# Designing a minibinder against archaeal ribosomal protein eL30

The target is the large ribosomal subunit protein eL30 from Archaea.

Target sequence: MDVNRALRTVVLTGKAHIGIEQAKKAAKSGKAKMFVVAKNIKKEELETLKKLTKVPIYNYEGNNIQLGAACGKPFAISTLTIIEPGESNIMSLVS

Starting binder: SLDYYFEIALEIMQAYLPELSSEGIAELMRLFRKAAITRDEEDLEEFRRVLRKRSDKRVVRSEFEVEDIDDVVERLDDQIVAIRDYLS

A model of the two together, with the target as the first chain:
């Protein structure tokens, strides 16, 4: 699977939230279907997210700049929350 | 490039702190650069403190997907992490 292509497809055809603060909100509301975290996510942030939810977390192979670029954004992304996968097969990463 | 990462940080500040004077933005950029370059936790905490002190609670701008000051702090913290990684 081309993970970068799947991430771009989620952003274009699905529904996702950017950032740990949005991830915490989605974890608490039960809306999240999965999370994607950058290789250099702060340890404290990852542990906080794991404590809030049982929703699967995929560890992206790249850093937060690379994850941002995969999502088509000019800024760093440490955490992406997937609400609706759209036309992507991103959910197969955690099935 | 490194300049690009600093330009992105400036754009984030200008979007969420539009009521700051140019001197206020320059102060935040100076603290941001220092935190990113020195890798010193005290410098990062000083940046965060001044950022929160000078913020107003802006509504989300879609291009950066920010709802409140906590999102702004996170976005800029993440940019510092990216710059530190780039320099390492």
């Amino acid at each position: 699977m081309d993970v970068n292509r799947a991430l771009r497809t989620v952003v274009l055809t699905g529904k996702a939230h950017i950032g740990i603060e949005q991830a915490k909100k989605a974890a608490k509301s039960g809306k999240a279907k999965m999370f994607v975290v950058a290789k250099n996510i702060k340890k404290e942030e990852l542990e906080t997210l794991k404590k809030l939810t049982k929703v699967p977390i995929y560890n992206y192979e790249g850093n937060n700049i690379q994850l941002g670029a995969a999502c088509g954004k000019p800024f760093a992304i440490s955490t992406l929350t997937i609400i609706e996968p759209g036309e992507s097969n991103i959910m197969s990463l955690v099935s | 490039s490194l300049d690009y990462y600093f330009e992105i940080a400036l754009e984030i500040m200008q979007a969420y702190l539009p009521e700051l004077s140019s001197e206020g933005i320059a102060e935040l950029m100076r603290l941001f650069r220092k935190a990113a370059i020195t890798r010193d936790e005290e410098d990062l905490e000083e940046f965060r403190r001044v950022l929160r002190k000078r913020s107003d609670k802006r509504v989300v701008r879609s291009e950066f997907e920010v709802e409140d000051i906590d999102d702004v702090v996170e976005r800029l913290d993440d940019q510092i992490v990216a710059i530190r990684d780039y320099l390492s």

Every structure and binding effect described here is computed, not measured.

## Trial 1

What do the binder mutations E67→W + D77→Y, in a loop and helix 4, do to the starting design?

Prediction: Affinity falls sharply, and no reliable pose emerges. E67 and D77 form salt bridges with target K25 and K42, which neutral, bulky rings cannot replace. Lost charge or added bulk could be responsible. The starting design remains the template, the best design so far.

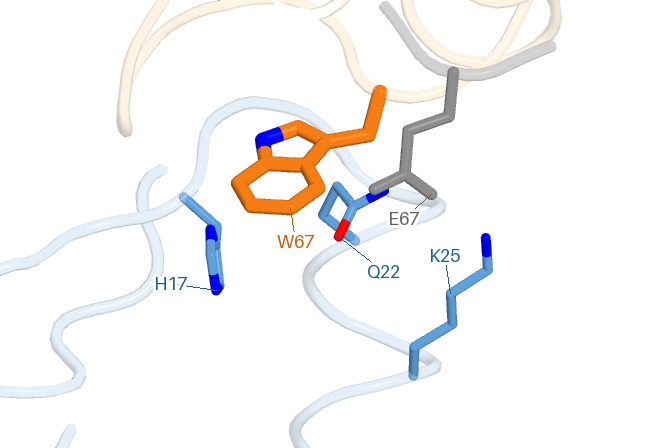
E67→W near target H17, Q22 and K25, with the old side chain gray, the new one orange and target residues blue. The close-ups each come from a single predicted structure, whose polar contacts are dashed; the discussion ignores those that don't recur across predictions.

## Trial 2

How does V81→L + A82→G, late in helix 4, fare?

Prediction: Affinity rises greatly. The longer leucine rests against target N40, which valine only grazes, while glycine gives up alanine's packing on target I65. Binder Q79 gains a hydrogen bond to the target's A76 backbone, and binder D85 switches its bond from target N40 to N63. Removing a methyl group may let the helix settle better, though neither mutation is isolated. This becomes the template.

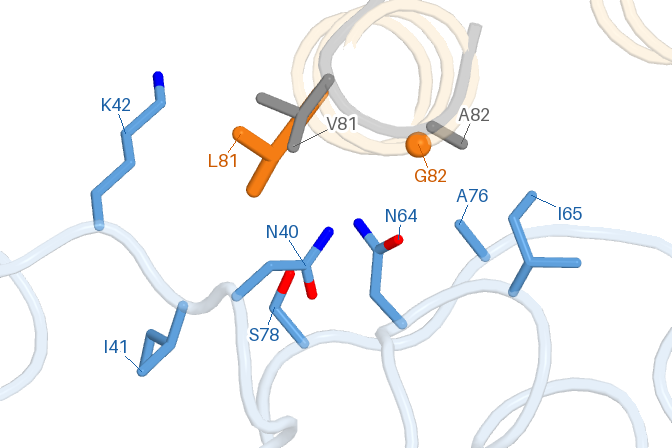
V81→L + A82→G beside target N40, K42, N64 and I65.

## Trial 3

What follows from F64→L + D71→P, in the loop and helix 4?

Prediction: Affinity falls. The pose shifts and neither new residue holds a target contact. Binder F64's packing on target H17 disappears, as does binder E65's on target I18. D71 only brushes the target, but proline may disturb its helix.

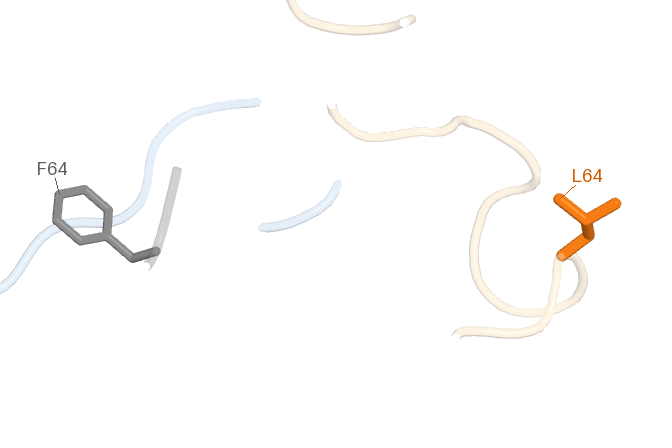
F64→L, with the old binder laid onto the new pose and no target residue close enough to draw.

## Trial 4

What about F64→T in the loop, with D71→E + E74→R in helix 4?

Prediction: Affinity drops steeply, with no dependable pose. Threonine removes the ring lying against target H17. Arginine replaces a glutamate that packs on target G19 and I20 and hydrogen-bonds to the backbone of I20 and E21. The three effects cannot be separated here.

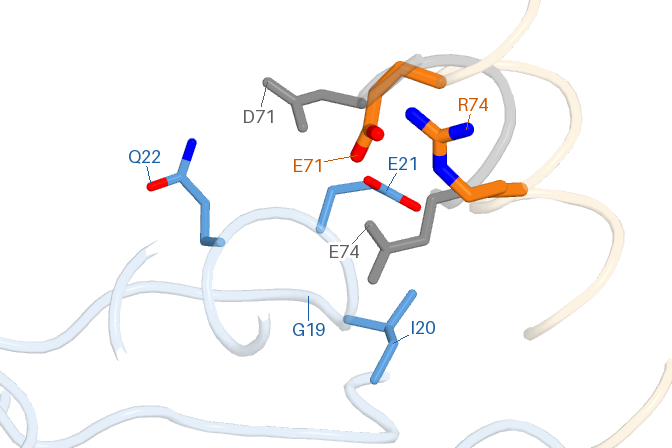
E74→R and D71→E near target G19, I20, E21 and Q22.

## Trial 5

What does E74→R do alone?

Prediction: Affinity again falls sharply and the pose is unresolved, so this mutation could by itself account for trial 4. Glutamate can accept hydrogen bonds from backbone NH groups at target I20 and E21. Arginine is a donor and probably too large for the spot, even though E21 offers an opposite charge.

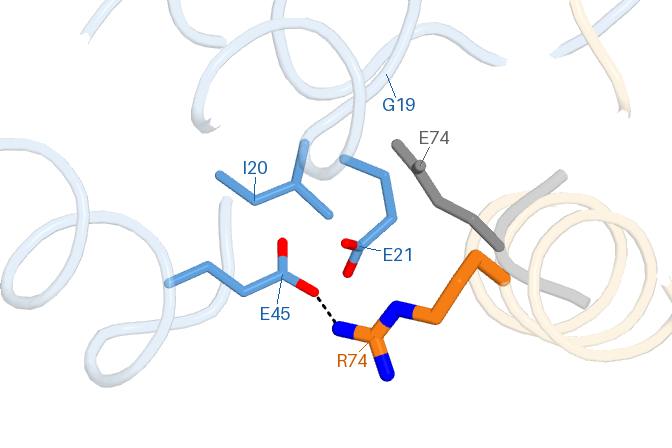
E74→R beside target G19, I20, E21 and E45.

## Trial 6

How does I8→A + I12→F in helix 1, with Q79→N in helix 4, compare?

Prediction: There is a large fall in affinity. Alanine keeps I8's contact with target P74 but loses F75, which the new phenylalanine now packs against. Asparagine preserves Q79's contacts, while binder L81 leaves target N40. Thinner packing at position 8 may contribute, but the contacts hardly explain so large a loss.

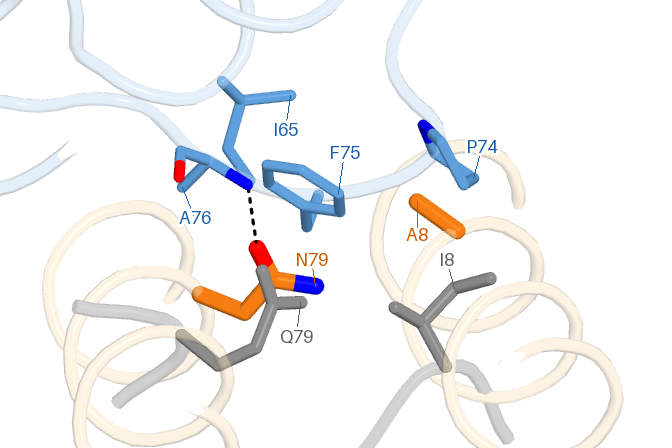
Q79→N and I8→A around target I65, P74, F75 and A76.

## Trial 7

What happens with E65→V + E67→Q in the loop and Q79→K in helix 4?

Prediction: Affinity falls a long way, and the binder's placement is uncertain. Valine cannot keep E65's salt bridge with target K73, though glutamine could in principle retain E67's hydrogen bond to target Q22. Lysine brings charge to where Q79 meets target F75 and the A76 backbone. The combined shift toward positive charge may suit this lysine-bearing surface poorly.

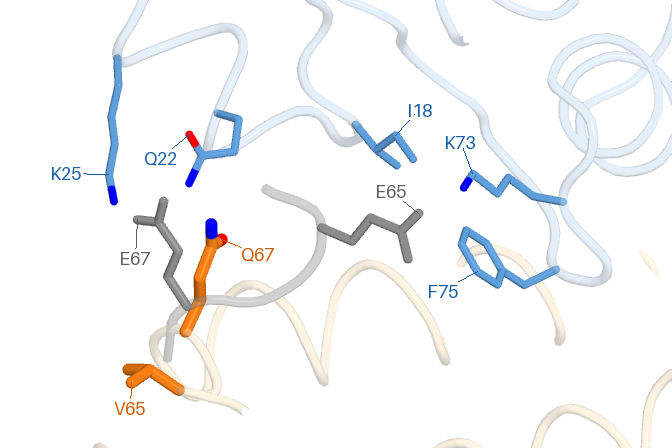
E65→V and E67→Q laid onto the earlier pose, near target I18, Q22, K25 and K73.

## Trial 8

What is the effect of I8→V + F64→Y + L81→Q, across helix 1, the loop and helix 4?

Prediction: Affinity declines. Valine still covers target P74 and F75, but tyrosine loses F64's contact with target H17, and glutamine lies against target K42 instead of N40. The two more polar replacements are the likelier causes.

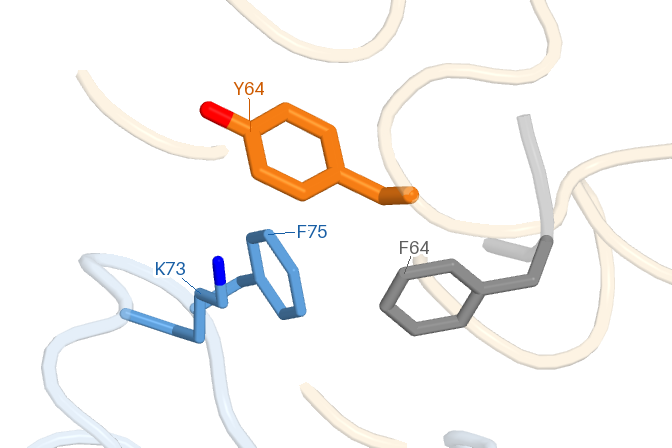
F64→Y near target K73 and F75, with the old binder laid onto the new pose.

## Trial 9

How does E67→D + D71→F, in the loop and helix 4, turn out?

Prediction: Affinity is essentially unchanged. The shorter acid loses the bond to target Q22, and phenylalanine only skims target I18. Binder R75 and D78 gain backbone bonds to target A76 and S78, perhaps offsetting lost loop contacts. The template stays.

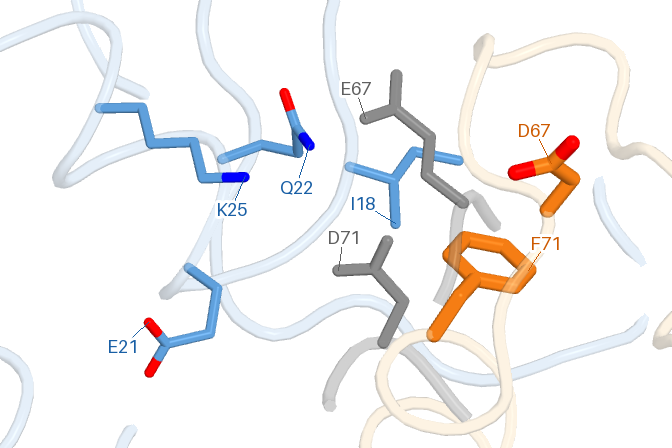
E67→D + D71→F near target I18, E21, Q22 and K25.

## Trial 10

What do two phenylalanines, E67→F + L81→F, do in the loop and helix 4?

Prediction: Affinity goes down. F67 finds no lasting partner in place of target Q22, and the loop loses its packing on target H17 and I18. F81 moves from target N40 to K42, as glutamine does in trial 8, suggesting that leucine fits the N40 site better.

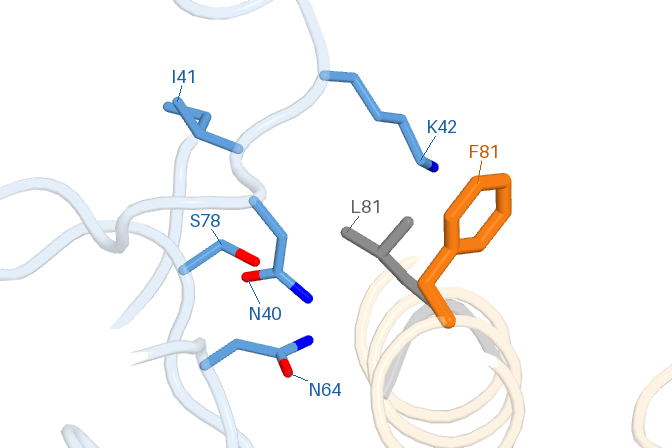
L81→F beside target N40, K42 and N64.

## Trial 11

What comes of L44→M in helix 3 with E65→R in the loop?

Prediction: Affinity falls. Neither residue at 44 keeps contact with the target. Arginine trades E65's contacts with target I18 and K73 for H17 and Q22, while binder E63 takes over the K73 salt bridge. Charge reversal near that lysine plausibly costs more than the new contacts return.

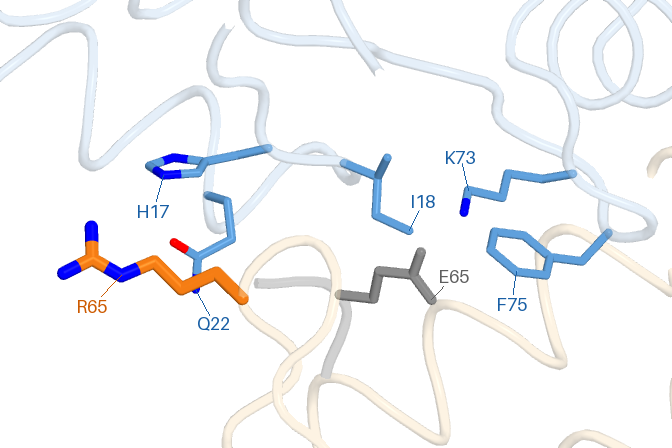
E65→R among target H17, I18, Q22 and K73.

## Trial 12

How does E67→L in the loop, with D71→S + Q79→F in helix 4, perform?

Prediction: Affinity falls heavily. Neither L67 nor S71 engages the target. Phenylalanine lies on target I65, giving up Q79's packing on F75 and bond to the A76 backbone. Binder I8 also loses target F75, and the loop loses H17 and I18, so the ring may be displacing its neighbours.

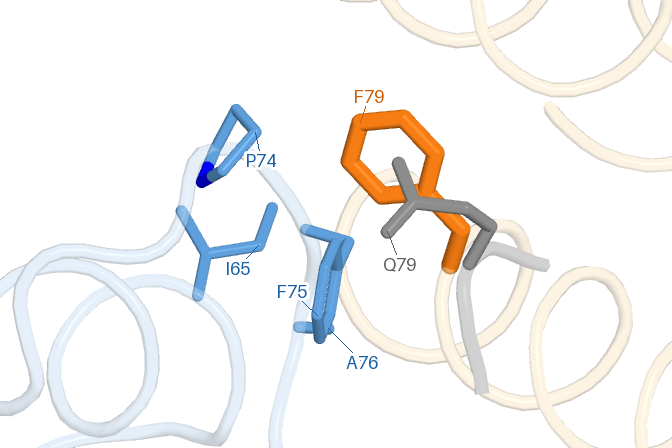
Q79→F near target I65, P74, F75 and A76.

## Trial 13

What results from E65→D in the loop and G82→A in helix 4?

Prediction: Affinity decreases. Aspartate exchanges the salt bridge to target K73 for hydrogen bonds to H17 and the I18 backbone. Alanine restores packing on target I65. Since it undoes part of trial 2, its methyl group is a suspect, though the contacts alone do not explain the loss.

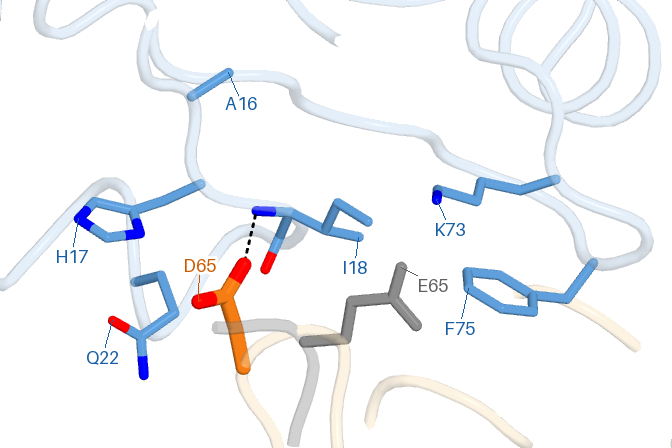
E65→D beside target H17, I18, Q22 and K73.

## Trial 14

What about I8→E + F64→L + G82→N, in helix 1, the loop and helix 4?

Prediction: A steep fall in affinity comes with no trustworthy pose. Glutamate puts charge where I8 meets the nonpolar target P74 and F75, leucine removes the ring on target H17, and asparagine may crowd target N40, N64 and I65. Any of these could contribute.

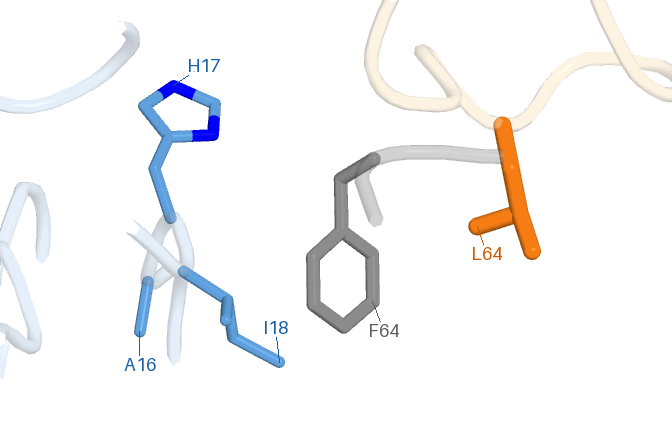
F64→L laid onto the earlier pose, near target A16, H17 and I18.

## Trial 15

How does Y5→F + I8→V in helix 1, with L81→V in helix 4, fare?

Prediction: Affinity holds about level. F5 still packs on target I65 without the hydroxyl, and V8 on target P74 and F75. V81 loosens the contact with target N40 at little apparent cost, hinting that G82 matters more in trial 2. The template is kept.

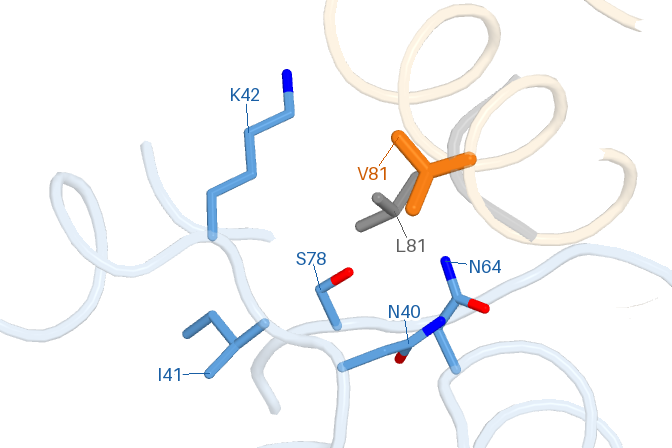
L81→V near target N40, K42 and N64.

## Trial 16

What does I12→M do in helix 1?

Prediction: Affinity rises. Isoleucine only grazes target F75, whereas the longer, flexible methionine packs against it, a likely source of the gain. Binder R75 moves from target F75 to I18, and binder D78 gains a bond to the target's S78 backbone, although the loop loses some packing. This is the new template.

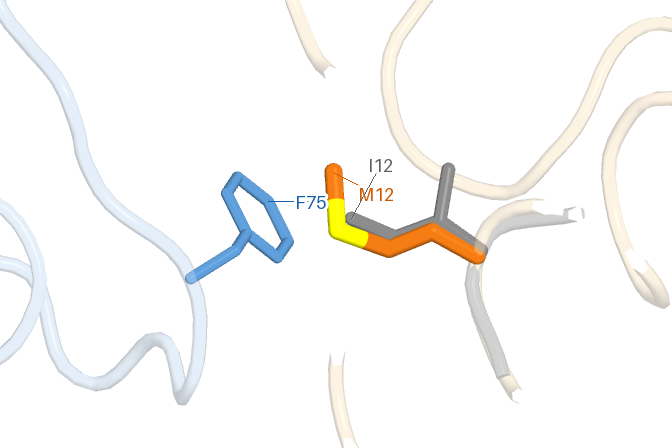
I12→M beside target F75.

## Trial 17

What happens with E65→D in the loop and E74→S + L76→F in helix 4?

Prediction: Affinity goes up. Where E65 now only brushes target H17, aspartate packs and hydrogen-bonds. Serine gives up E74's backbone bonds to target I20 and E21, and position 76 stays off the interface. Binder D68 gains a salt bridge to target K25, and D70 and D71 pack on target E21 and Q22, while binder D77 loses target K42. A small residue at 74 may let this stretch approach more closely, but no mutation earns sole credit. All three join the template.

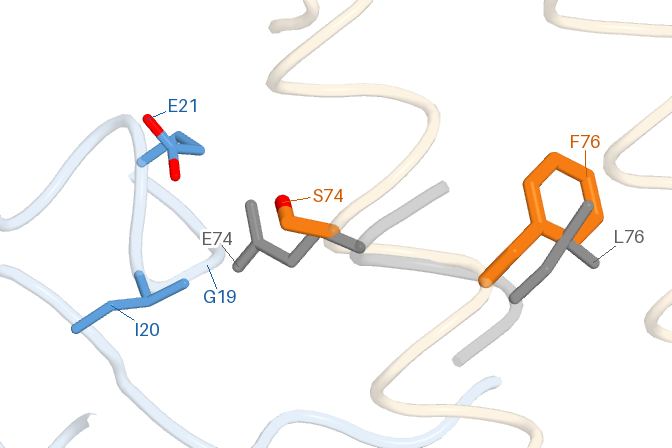
E74→S + L76→F, shown with target G19, I20 and E21.

## Trial 18

What follows from D68→Y in the loop with Q79→L + L81→N in helix 4?

Prediction: Affinity plunges, and no convincing pose is found. Tyrosine removes a salt bridge to target K25, leucine lacks Q79's amide for bonding to the target's A76 backbone, and asparagine replaces nonpolar packing on target N40. Their shares are unknown.

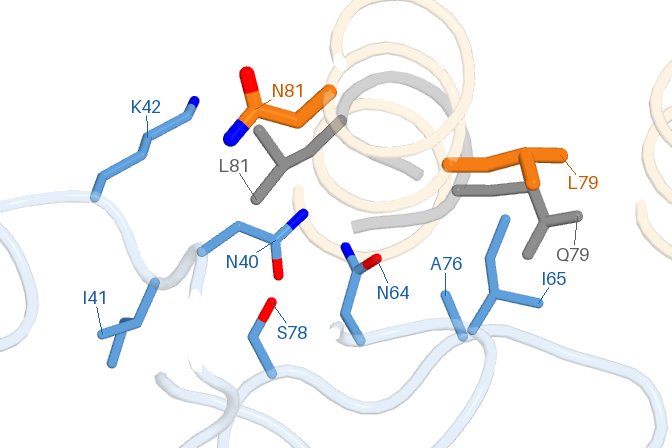
L81→N and Q79→L near target N40, N64, I65 and A76.

## Trial 19

How does I8→V + E67→L, in helix 1 and the loop, compare?

Prediction: Affinity barely moves. Valine again keeps target P74 and F75. Leucine loses E67's salt bridge to target K25, perhaps offset by a new one between binder E63 and target K73. The template stands.

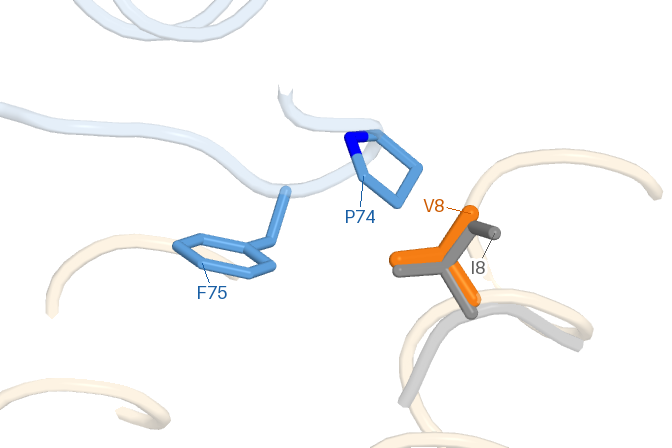
I8→V against target P74 and F75.

## The best design

The trial 17 design is best overall, with predicted affinity far above the start. It carries I12→M + E65→D + E74→S + L76→F + V81→L + A82→G.

Final sequence: SLDYYFEIALEMMQAYLPELSSEGIAELMRLFRKAAITRDEEDLEEFRRVLRKRSDKRVVRSEFDVEDIDDVVSRFDDQILGIRDYLS

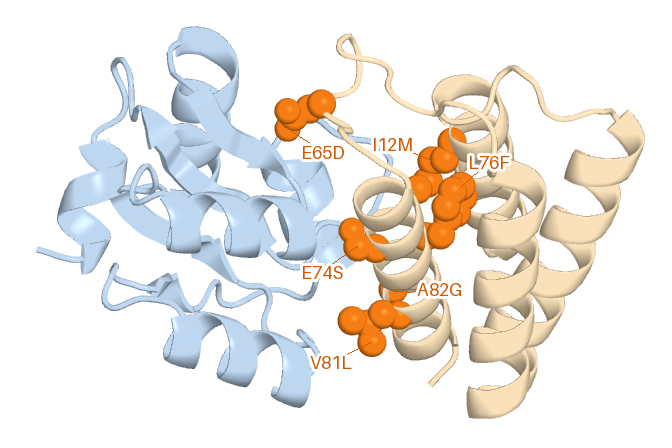
The final complex, with the target pale blue, the binder pale orange and side chains that differ from the start as orange spheres.

## What the target wants

The predictions favor nonpolar helix 1 side chains: tyrosine or phenylalanine at binder position 5 against target I65, and isoleucine or valine at 8 against target P74 and F75. Methionine at 12 helps, although its F75 contact is not evident in the final model.

In helix 4, they favor Q79 against target F75 and the A76 backbone, leucine or valine at 81 near target N40, and glycine at 82. Binder D78 and D85 supply hydrogen bonds to target S78 and N63, and R75 packs on target I18, but these go untested. Acidic binder residues face the other edge: D65 meets target H17, while E67, D68 and D71 share target K25, with E67 apparently replaceable.

The clearest thing to avoid is arginine at 74, where glutamate and serine are both accommodated. With less certainty, because the mutations come in groups, the predictions disfavor positive charge at 65, proline at 71, alanine or glutamate at 8, replacing F64 or Q79, polar or aromatic residues at 81, and adding a side chain at 82.